Mutating a minibinder against a CopG family transcriptional regulator

The surface that this 77-residue minibinder covers on its target, a CopG family transcriptional regulator from Gammaproteobacteria, is long, helical and largely nonpolar. Leucines and isoleucines line it, with an asparagine and threonines near the middle and arginines alongside. Nothing here is measured in an experiment: the structures and the effects on binding are all computational predictions.

Target sequence: MGVSKAYRVQIYPPRQVHILLKELAKESGQTVSKTAVSLIEQALNNDSTLLEIRNVQVDQKEIYQQLINLISINVATTDFLLKKTCSEDEMAEAKQVISARTNALREYFIGGAENGND

Starting binder sequence: SIELNPDPEFAEDLARLVDEFLAELNSPDAGDPFEIYDRYMSKLYELVEKNPSLDNIIVYQELATAMIMALARRVLQ

Predicted starting complex, target first:
């Protein structure tokens, strides 16, 4: 984590891998994270497919975080508009309607891959 | 009551904006999809803010959700 620019990735290695990483880090005088990065870099130098997979996984995590932030903004904005417009009882009903329609919409997008040619 | 009766002109204007968003988002030469989303969401918010009836807010939220789901499909492929 001490390098000048690094993207955060969280991994969950099996216990056996974790133990080996700790031993290699101790022998090299490096952190476990730097040791893991060095081994991944060595593997990727010998296999370009693994490099492509790693880059896709990092990009997707940051994209998920951006999407979650946008969802949070939409929820807060809707809550603000409802609080200005309706009573507490009306707001509770509105939230139930929103939830039901959101679930129906999610089902449509998850199941609606038919607009691709396959 | 669960049935929605939004103002018809409001609902039509929102649907048009969402269609324009989808067309631009899925264009082969589209720019940053997050910038496109932000620009069209600002337009949707302006419309609902001017006419914030309960039913209009619910429709706004439904369409905002559809826009995020379309954005997610575009960026997570």
């Amino acid at each position: 984590m001490g390098v000048s620019k690094a993207y955060r990735v969280q991994i969950y290695p099996p216990r056996q891998v974790h133990i080996l990483l700790k031993e290699l880090a101790k022998e090299s005088g490096q952190t476990v994270s730097k040791t893991a990065v060095s081994l991944i870099e060595q593997a990727l130098n010998n296999d370009s497919t693994l490099l492509e997979i790693r880059n896709v996984q990092v990009d997707q995590k940051e994209i998920y975080q951006q999407l979650i932030n946008l969802i949070s903004i939409n929820v807060a904005t809707t809550d603000f508009l409802l609080k200005k417009t309706c009573s507490e009882d009306e707001m509770a009903e509105a939230k139930q309607v929103i939830s039901a329609r959101t679930n129906a919409l999610r089902e449509y997008f998850i199941g609606g891959a038919e607009n691709g040619n396959d | 009551s669960i049935e929605l009766n939004p103002d018809p002109e409001f609902a039509e204007d929102l649907a048009r904006l969402v269609d324009e968003f989808l067309a631009e988002l899925n264009s082969p030469d589209a720019g940053d999809p997050f910038e496109i989303y932000d620009r069209y969401m600002s337009k949707l918010y302006e419309l609902v803010e001017k006419n914030p009836s309960l039913d209009n807010i619910i429709v706004y939220q439904e369409l905002a959700t559809a826009m995020i789901m379309a954005l997610a499909r575009r960026v997570l492929q």

Target residues are always labelled as such; all other residues, and all mutations, belong to the binder. At the start, the binder's third helix supplies most of the interface, from I57 against target L81 to L76 against target I63, while helix 2 adds F34, Y37, Y45 and V48. Each variant is made from the running best, initially the starting design, and compared with it.

1. Our model estimates that I68L leaves binding about the same. On helix 3, I68 rests against target L70, I71 and N74. Leucine lets go of the asparagine but keeps the nonpolar partners, which may be all this position needs. The mutation is not kept.

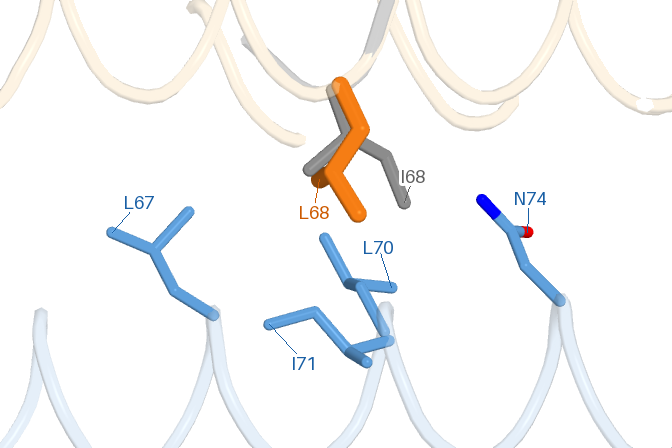
I68L beside target L67, L70, I71 and N74, with the old side chain gray, the new one orange and target residues blue. Each close-up shows one of several predicted models, with close polar atoms joined by dashes; the text counts only contacts that most of the models share.

2. Basically, I57H/Q61M/A64H pushes predicted binding far downward. Beforehand, I57 lies against target L81, L82 and T85, Q61 hydrogen-bonds to target T78, and A64 grazes target N74. The variant cannot be placed reliably on the target, so its contacts are unknown. Histidine may suit the leucine patch poorly, and methionine lacks glutamine's amide, but no single mutation can be blamed. All three are dropped.

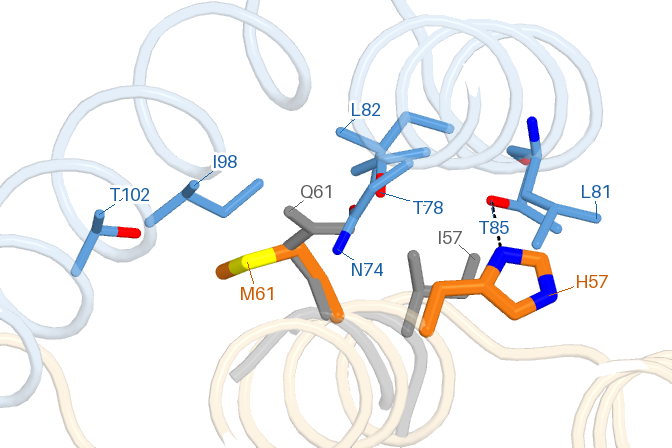
Q61M and I57H with target N74, T78, L81, L82, T85 and I98.

3. With the running best as the baseline, M41Q/E62G/I68H lowers predicted affinity. Glycine removes the salt bridge from E62 to target R101 and generally destabilizes helices. H68 hydrogen-bonds to the backbone of target L67 but sets a polar ring among nonpolar side chains. Position 41 only brushes target N74 either way, and Q61 loses its bond to target T78. Several causes are plausible, and the starting design stays.

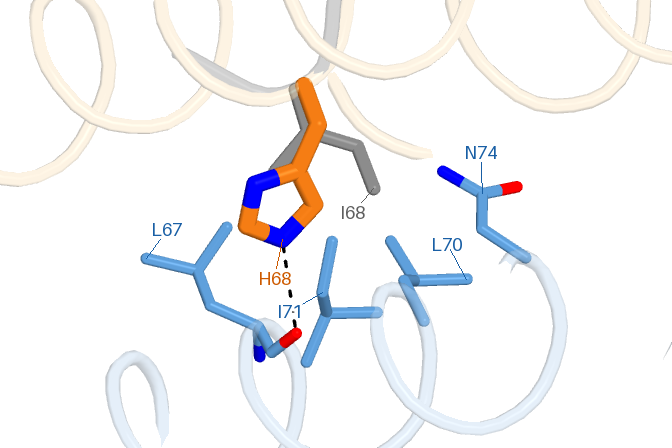
I68H with target L67, L70, I71 and N74.

4. With M69K/A70K/V75A, the binder's modelled hold on the target is essentially unchanged. M69 spans target L105, R106 and F109, whereas lysine keeps only the leucine. K70 finds no lasting partner, and A75 hardly reaches target I63. New contacts, including L54 against target C86 and E90, may offset the losses. The mutations are not carried forward.

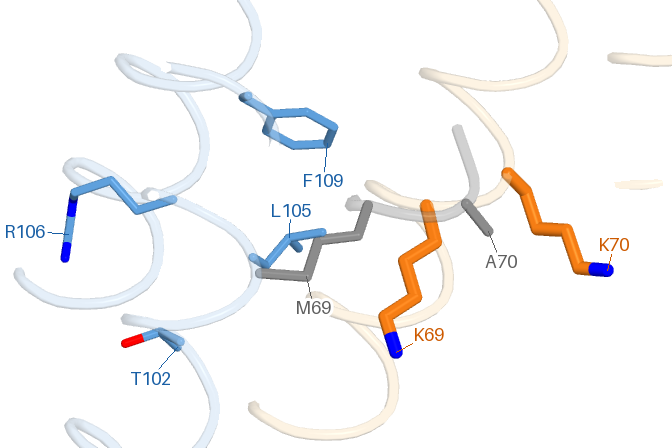
M69K and A70K with target T102, L105, R106 and F109.

5. Swapping in F34L/Y45H/L71Q is expected to leave a far weaker binder. In the running best, F34 covers target Q66, L67 and L70, Y45 meets target T77 and L81, and L71 leans on target L67. No trustworthy arrangement of the new complex emerges. Each mutation shrinks a contacting side chain or makes it more polar, so lost hydrophobic packing is a reasonable guess. The variant is discarded.

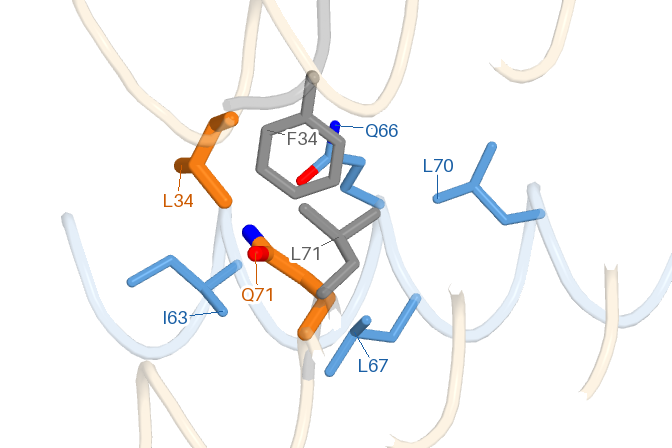
F34L and L71Q with target I63, Q66, L67 and L70.

6. By our model's estimate, L76F makes little difference to binding. Near the end of helix 3, L76 touches target I63, Y64 and L67. Phenylalanine keeps the aliphatic partners and loses the tyrosine, so its extra bulk apparently buys nothing. L76 stays.

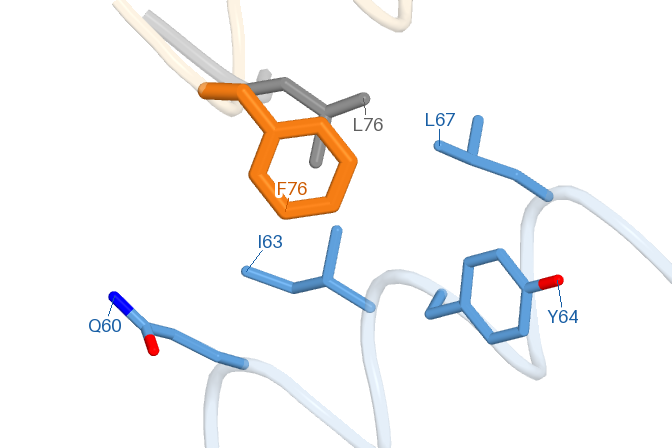
L76F with target Q60, I63, Y64 and L67.

7. Put simply, L54K pushes predicted binding upward. Leucine, early in helix 3, only skims target L82, T85, C86 and A94. Lysine settles against target C86 and A94 and forms a salt bridge with target E93. As the only mutation it earns the credit, probably because its long hydrocarbon stem can pack while its positive tip reaches an acidic neighbour. This becomes the running best.

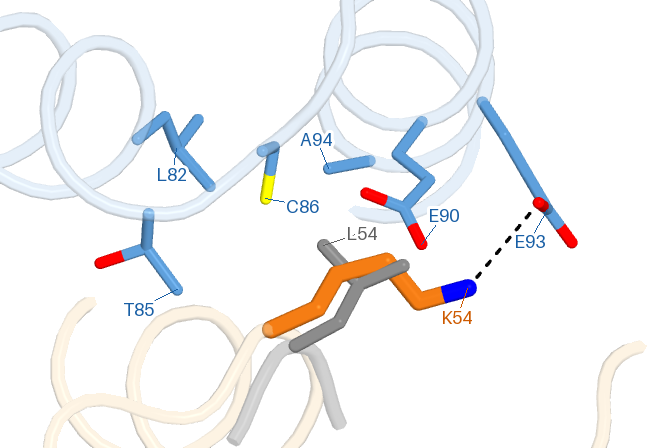
L54K with target L82, T85, C86, E90, E93 and A94.

8. Against the new running best, Y37I/A66G keeps computed affinity near baseline. I37 still touches target L70 but cannot make tyrosine's hydrogen bond to target N74, and G66 gives up only faint contacts. Elsewhere, T65 gains a bond to target N74, perhaps compensating, while Q61 loses its bond to target T78. Tyrosine seems dispensable at 37, though neither mutation is kept.

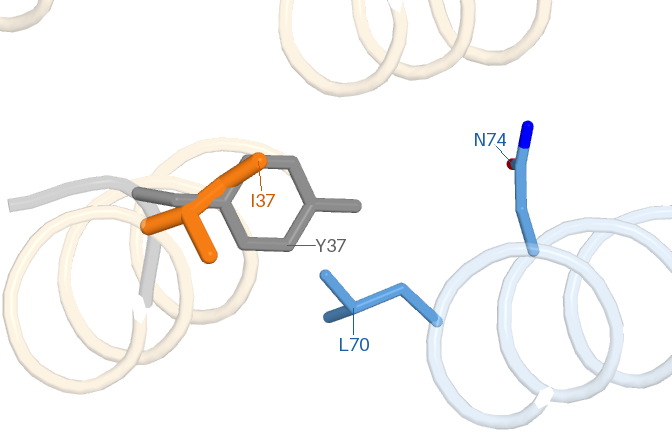
Y37I with target L70 and N74.

9. With F34I/I68N, the predicted hold on the target loosens. Where F34 packs across target Q66, L67 and L70, isoleucine makes only glancing contact. N68 gains a hydrogen bond to target N74 but leaves target L70. The new bond apparently cannot repay the lost nonpolar packing, and the pair is dropped.

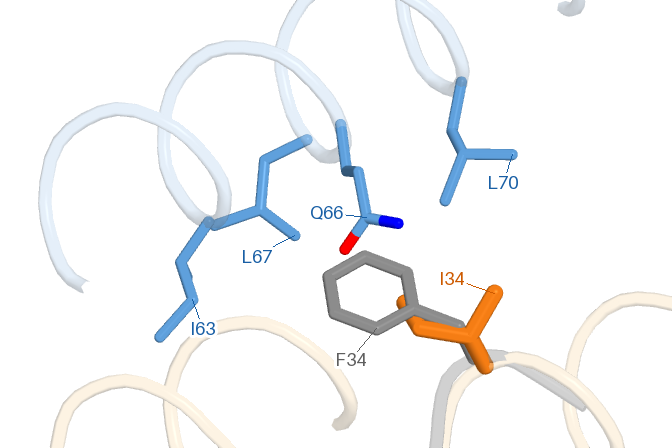
F34I with target I63, Q66, L67 and L70.

10. Swapping in F34H/V48Y/V75Y is predicted to give a much weaker binder. H34 retains only target L70. The tyrosines find no new partners: Y48 stays on target L81, and Y75 keeps target I63 but loses target L67. Poorer coverage around that leucine may be responsible, though the mutations are not tested separately. None is kept.

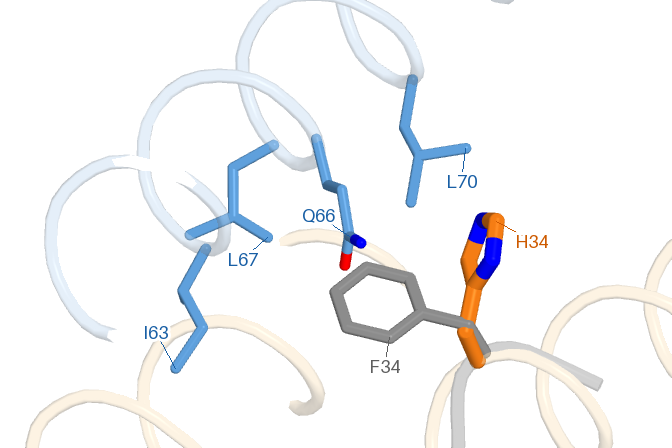
F34H with target I63, Q66, L67 and L70.

11. Our model estimates that L71D greatly diminishes binding. L71 sits against target L67, while aspartate makes no stable target contact. Other interactions go too, including V48 with target L81 and L76 with target Y64. This single mutation suggests that a short, charged side chain is costly beside the nonpolar patch and disturbs the wider fit. L71 stays.

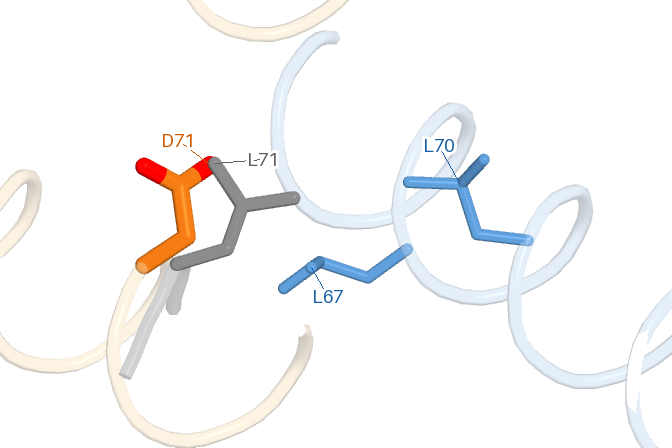
L71D with target L67 and L70.

12. In short, E9Q/Y37T/Q61N moves modelled binding upward. The shorter N61 keeps the hydrogen bond to target T78 and the contact with target I98, and adds a backbone hydrogen bond with target N74. T37 stays on target L70 but gives up its own bond to target N74. Position 9, on helix 1, has no lasting target contact. Y60 now bonds to target T77 and M41 reaches target L70, so the smaller side chains may let the helices settle differently. All three mutations enter the running best.

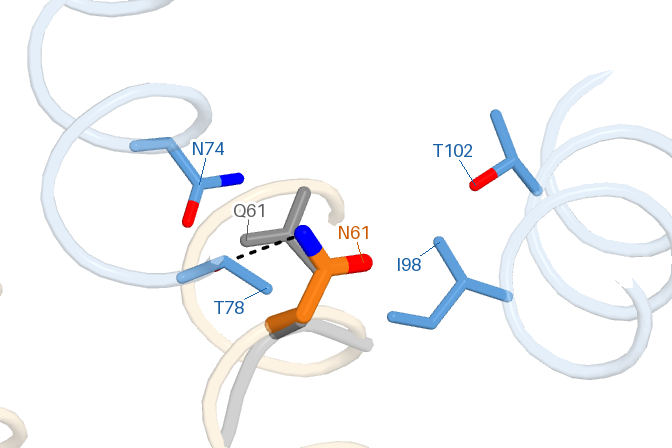
Q61N with target N74, T78, I98 and T102.

13. Relative to the running best, N61L/L71I/A72S sharply lowers predicted affinity. L61 still fits against target T78 and I98, but the hydrogen bonds with target N74 and T78 vanish, as does that between Y60 and target T77. Positions 71 and 72 both remain on target L67. Disruption of the polar centre is the likeliest explanation, although N61L is not isolated. The variant is set aside.

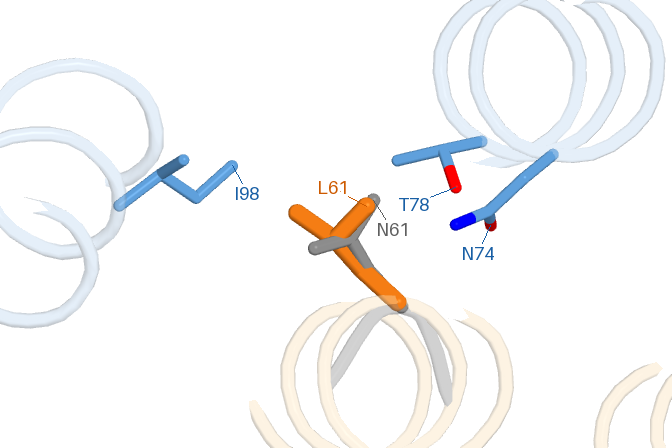
N61L with target N74, T78 and I98, the old binder overlaid on the new pose.

14. With L22M/A64G, the computed hold is about the same. Position 22, on helix 1, has no persistent target partner as either residue, and position 64 just brushes target N74 with or without its methyl group. Neither offers much interface to lose, and neither mutation is retained.

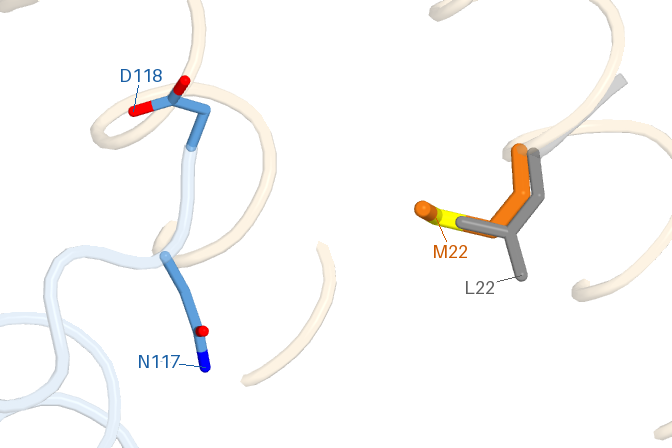
L22M with target N117 and D118.

15. Introducing I58L/A64K/L71N is expected to leave a weaker binder. L58 preserves the contacts with target A94, V97 and I98, and K64 gains packing on target N74 and a hydrogen bond to target T77. N71, however, scarcely reaches target L67. The resemblance to L71D points to polarity at 71 as the probable cost. The running best stands.

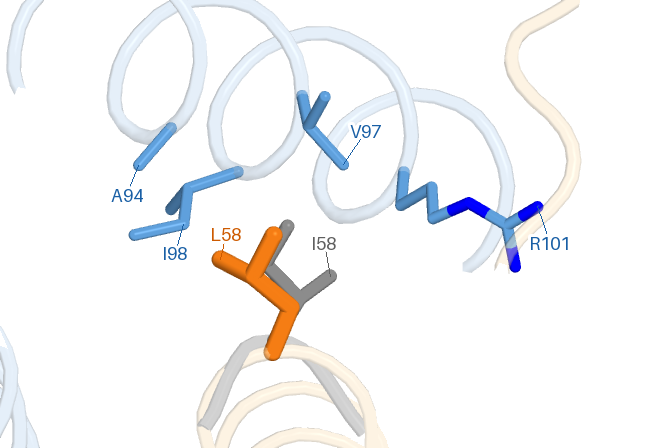
I58L with target A94, V97, I98 and R101.

16. Our model estimates that I2E/R16K/L63Y has little effect on binding. In the N-terminal loop, I2 touches target V97 and makes a backbone hydrogen bond with target R101; glutamate instead sits near the like-charged target E93. Positions 16 and 63 stay off the interface. The contacts do not explain why this apparently unfavorable exchange is tolerated. The mutations are not kept.

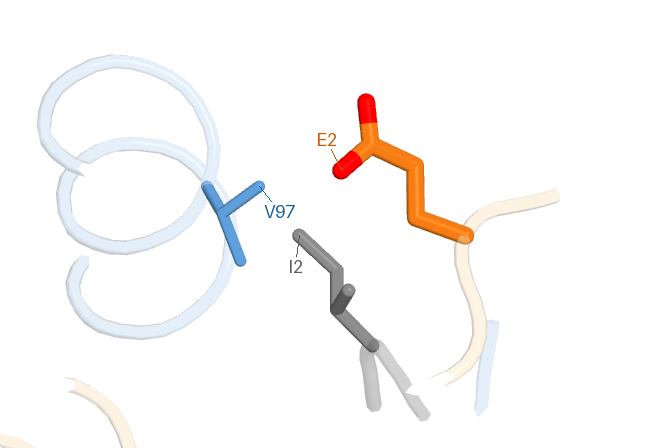
I2E with target V97, the old binder overlaid on the new pose.

17. Basically, E3G/S53Q moves predicted binding neither up nor down. Both positions lie in loops: 3 has no regular partner, and 53 grazes target T85 before and after. A salt bridge appears between R73 and target D118 without evident benefit, and the variant is not adopted.

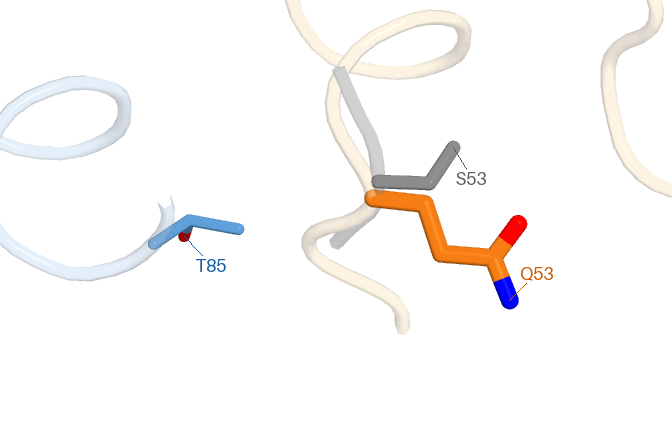
S53Q with target T85.

18. With the running best as the baseline, A64Q/A66Y raises predicted affinity. On helix 3, Q64 packs against target N74, which alanine hardly reaches, and Y66 extends from target L105 to target F109. M41 also gains target I73, and A70 gains target F109, although N61 loses its backbone bond with target N74. The larger side chains plausibly fill unused space, amide beside amide and ring beside ring. Both are kept, and their separate shares are unknown.

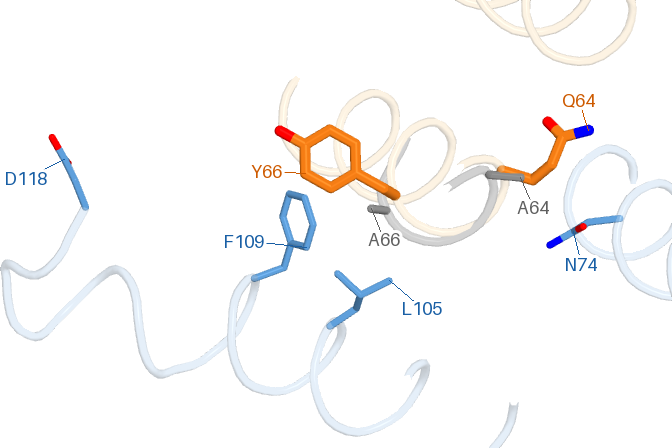
A66Y and A64Q with target N74, L105, F109 and D118.

The overall best design carries E9Q/Y37T/L54K/Q61N/A64Q/A66Y. It is predicted to bind far better than the start, and its interface is modelled with confidence.

Final binder sequence: SIELNPDPQFAEDLARLVDEFLAELNSPDAGDPFEITDRYMSKLYELVEKNPSKDNIIVYNELQTYMIMALARRVLQ

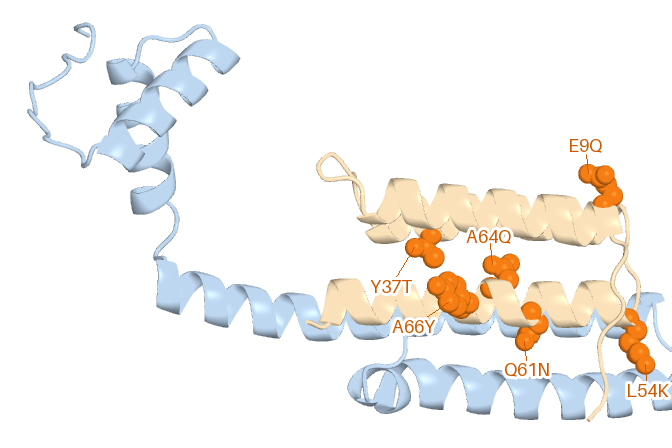
The whole final complex, with the target pale blue, the binder pale orange and side chains that differ from the start as orange spheres.

The predictions favor a binder that covers target I63, L67, L70 and I71 with nonpolar side chains. The clearest case is L71, where aspartate alone does great harm. Phenylalanine at 34 and isoleucine or leucine at 68 also look preferable, though their unfavorable replacements all come with other mutations. Position 76 accepts leucine or phenylalanine. Farther along, Y45, V48, I57 and Y60 surround target L81, and I58 covers target A94, V97 and I98.

Around the polar centre at target N74, T77 and T78, the predictions favor hydrogen-bonding side chains, as in N61 and Q64 alongside Y60 and T65, with a small T37 nearby. They also favor lysine at 54 facing target E93. The best design keeps E62 opposite target R101 and places an aromatic Y66 against target L105 and F109.

The changes to avoid, on these predictions, are charged or polar residues at 71 and, less certainly, smaller or more polar residues at 34, polar ones at 57 or 68, nonpolar ones at 61 and glycine at 62. The loop mutations tried offer little, and an added hydrogen bond does not appear to make up for uncovering the hydrophobic patch.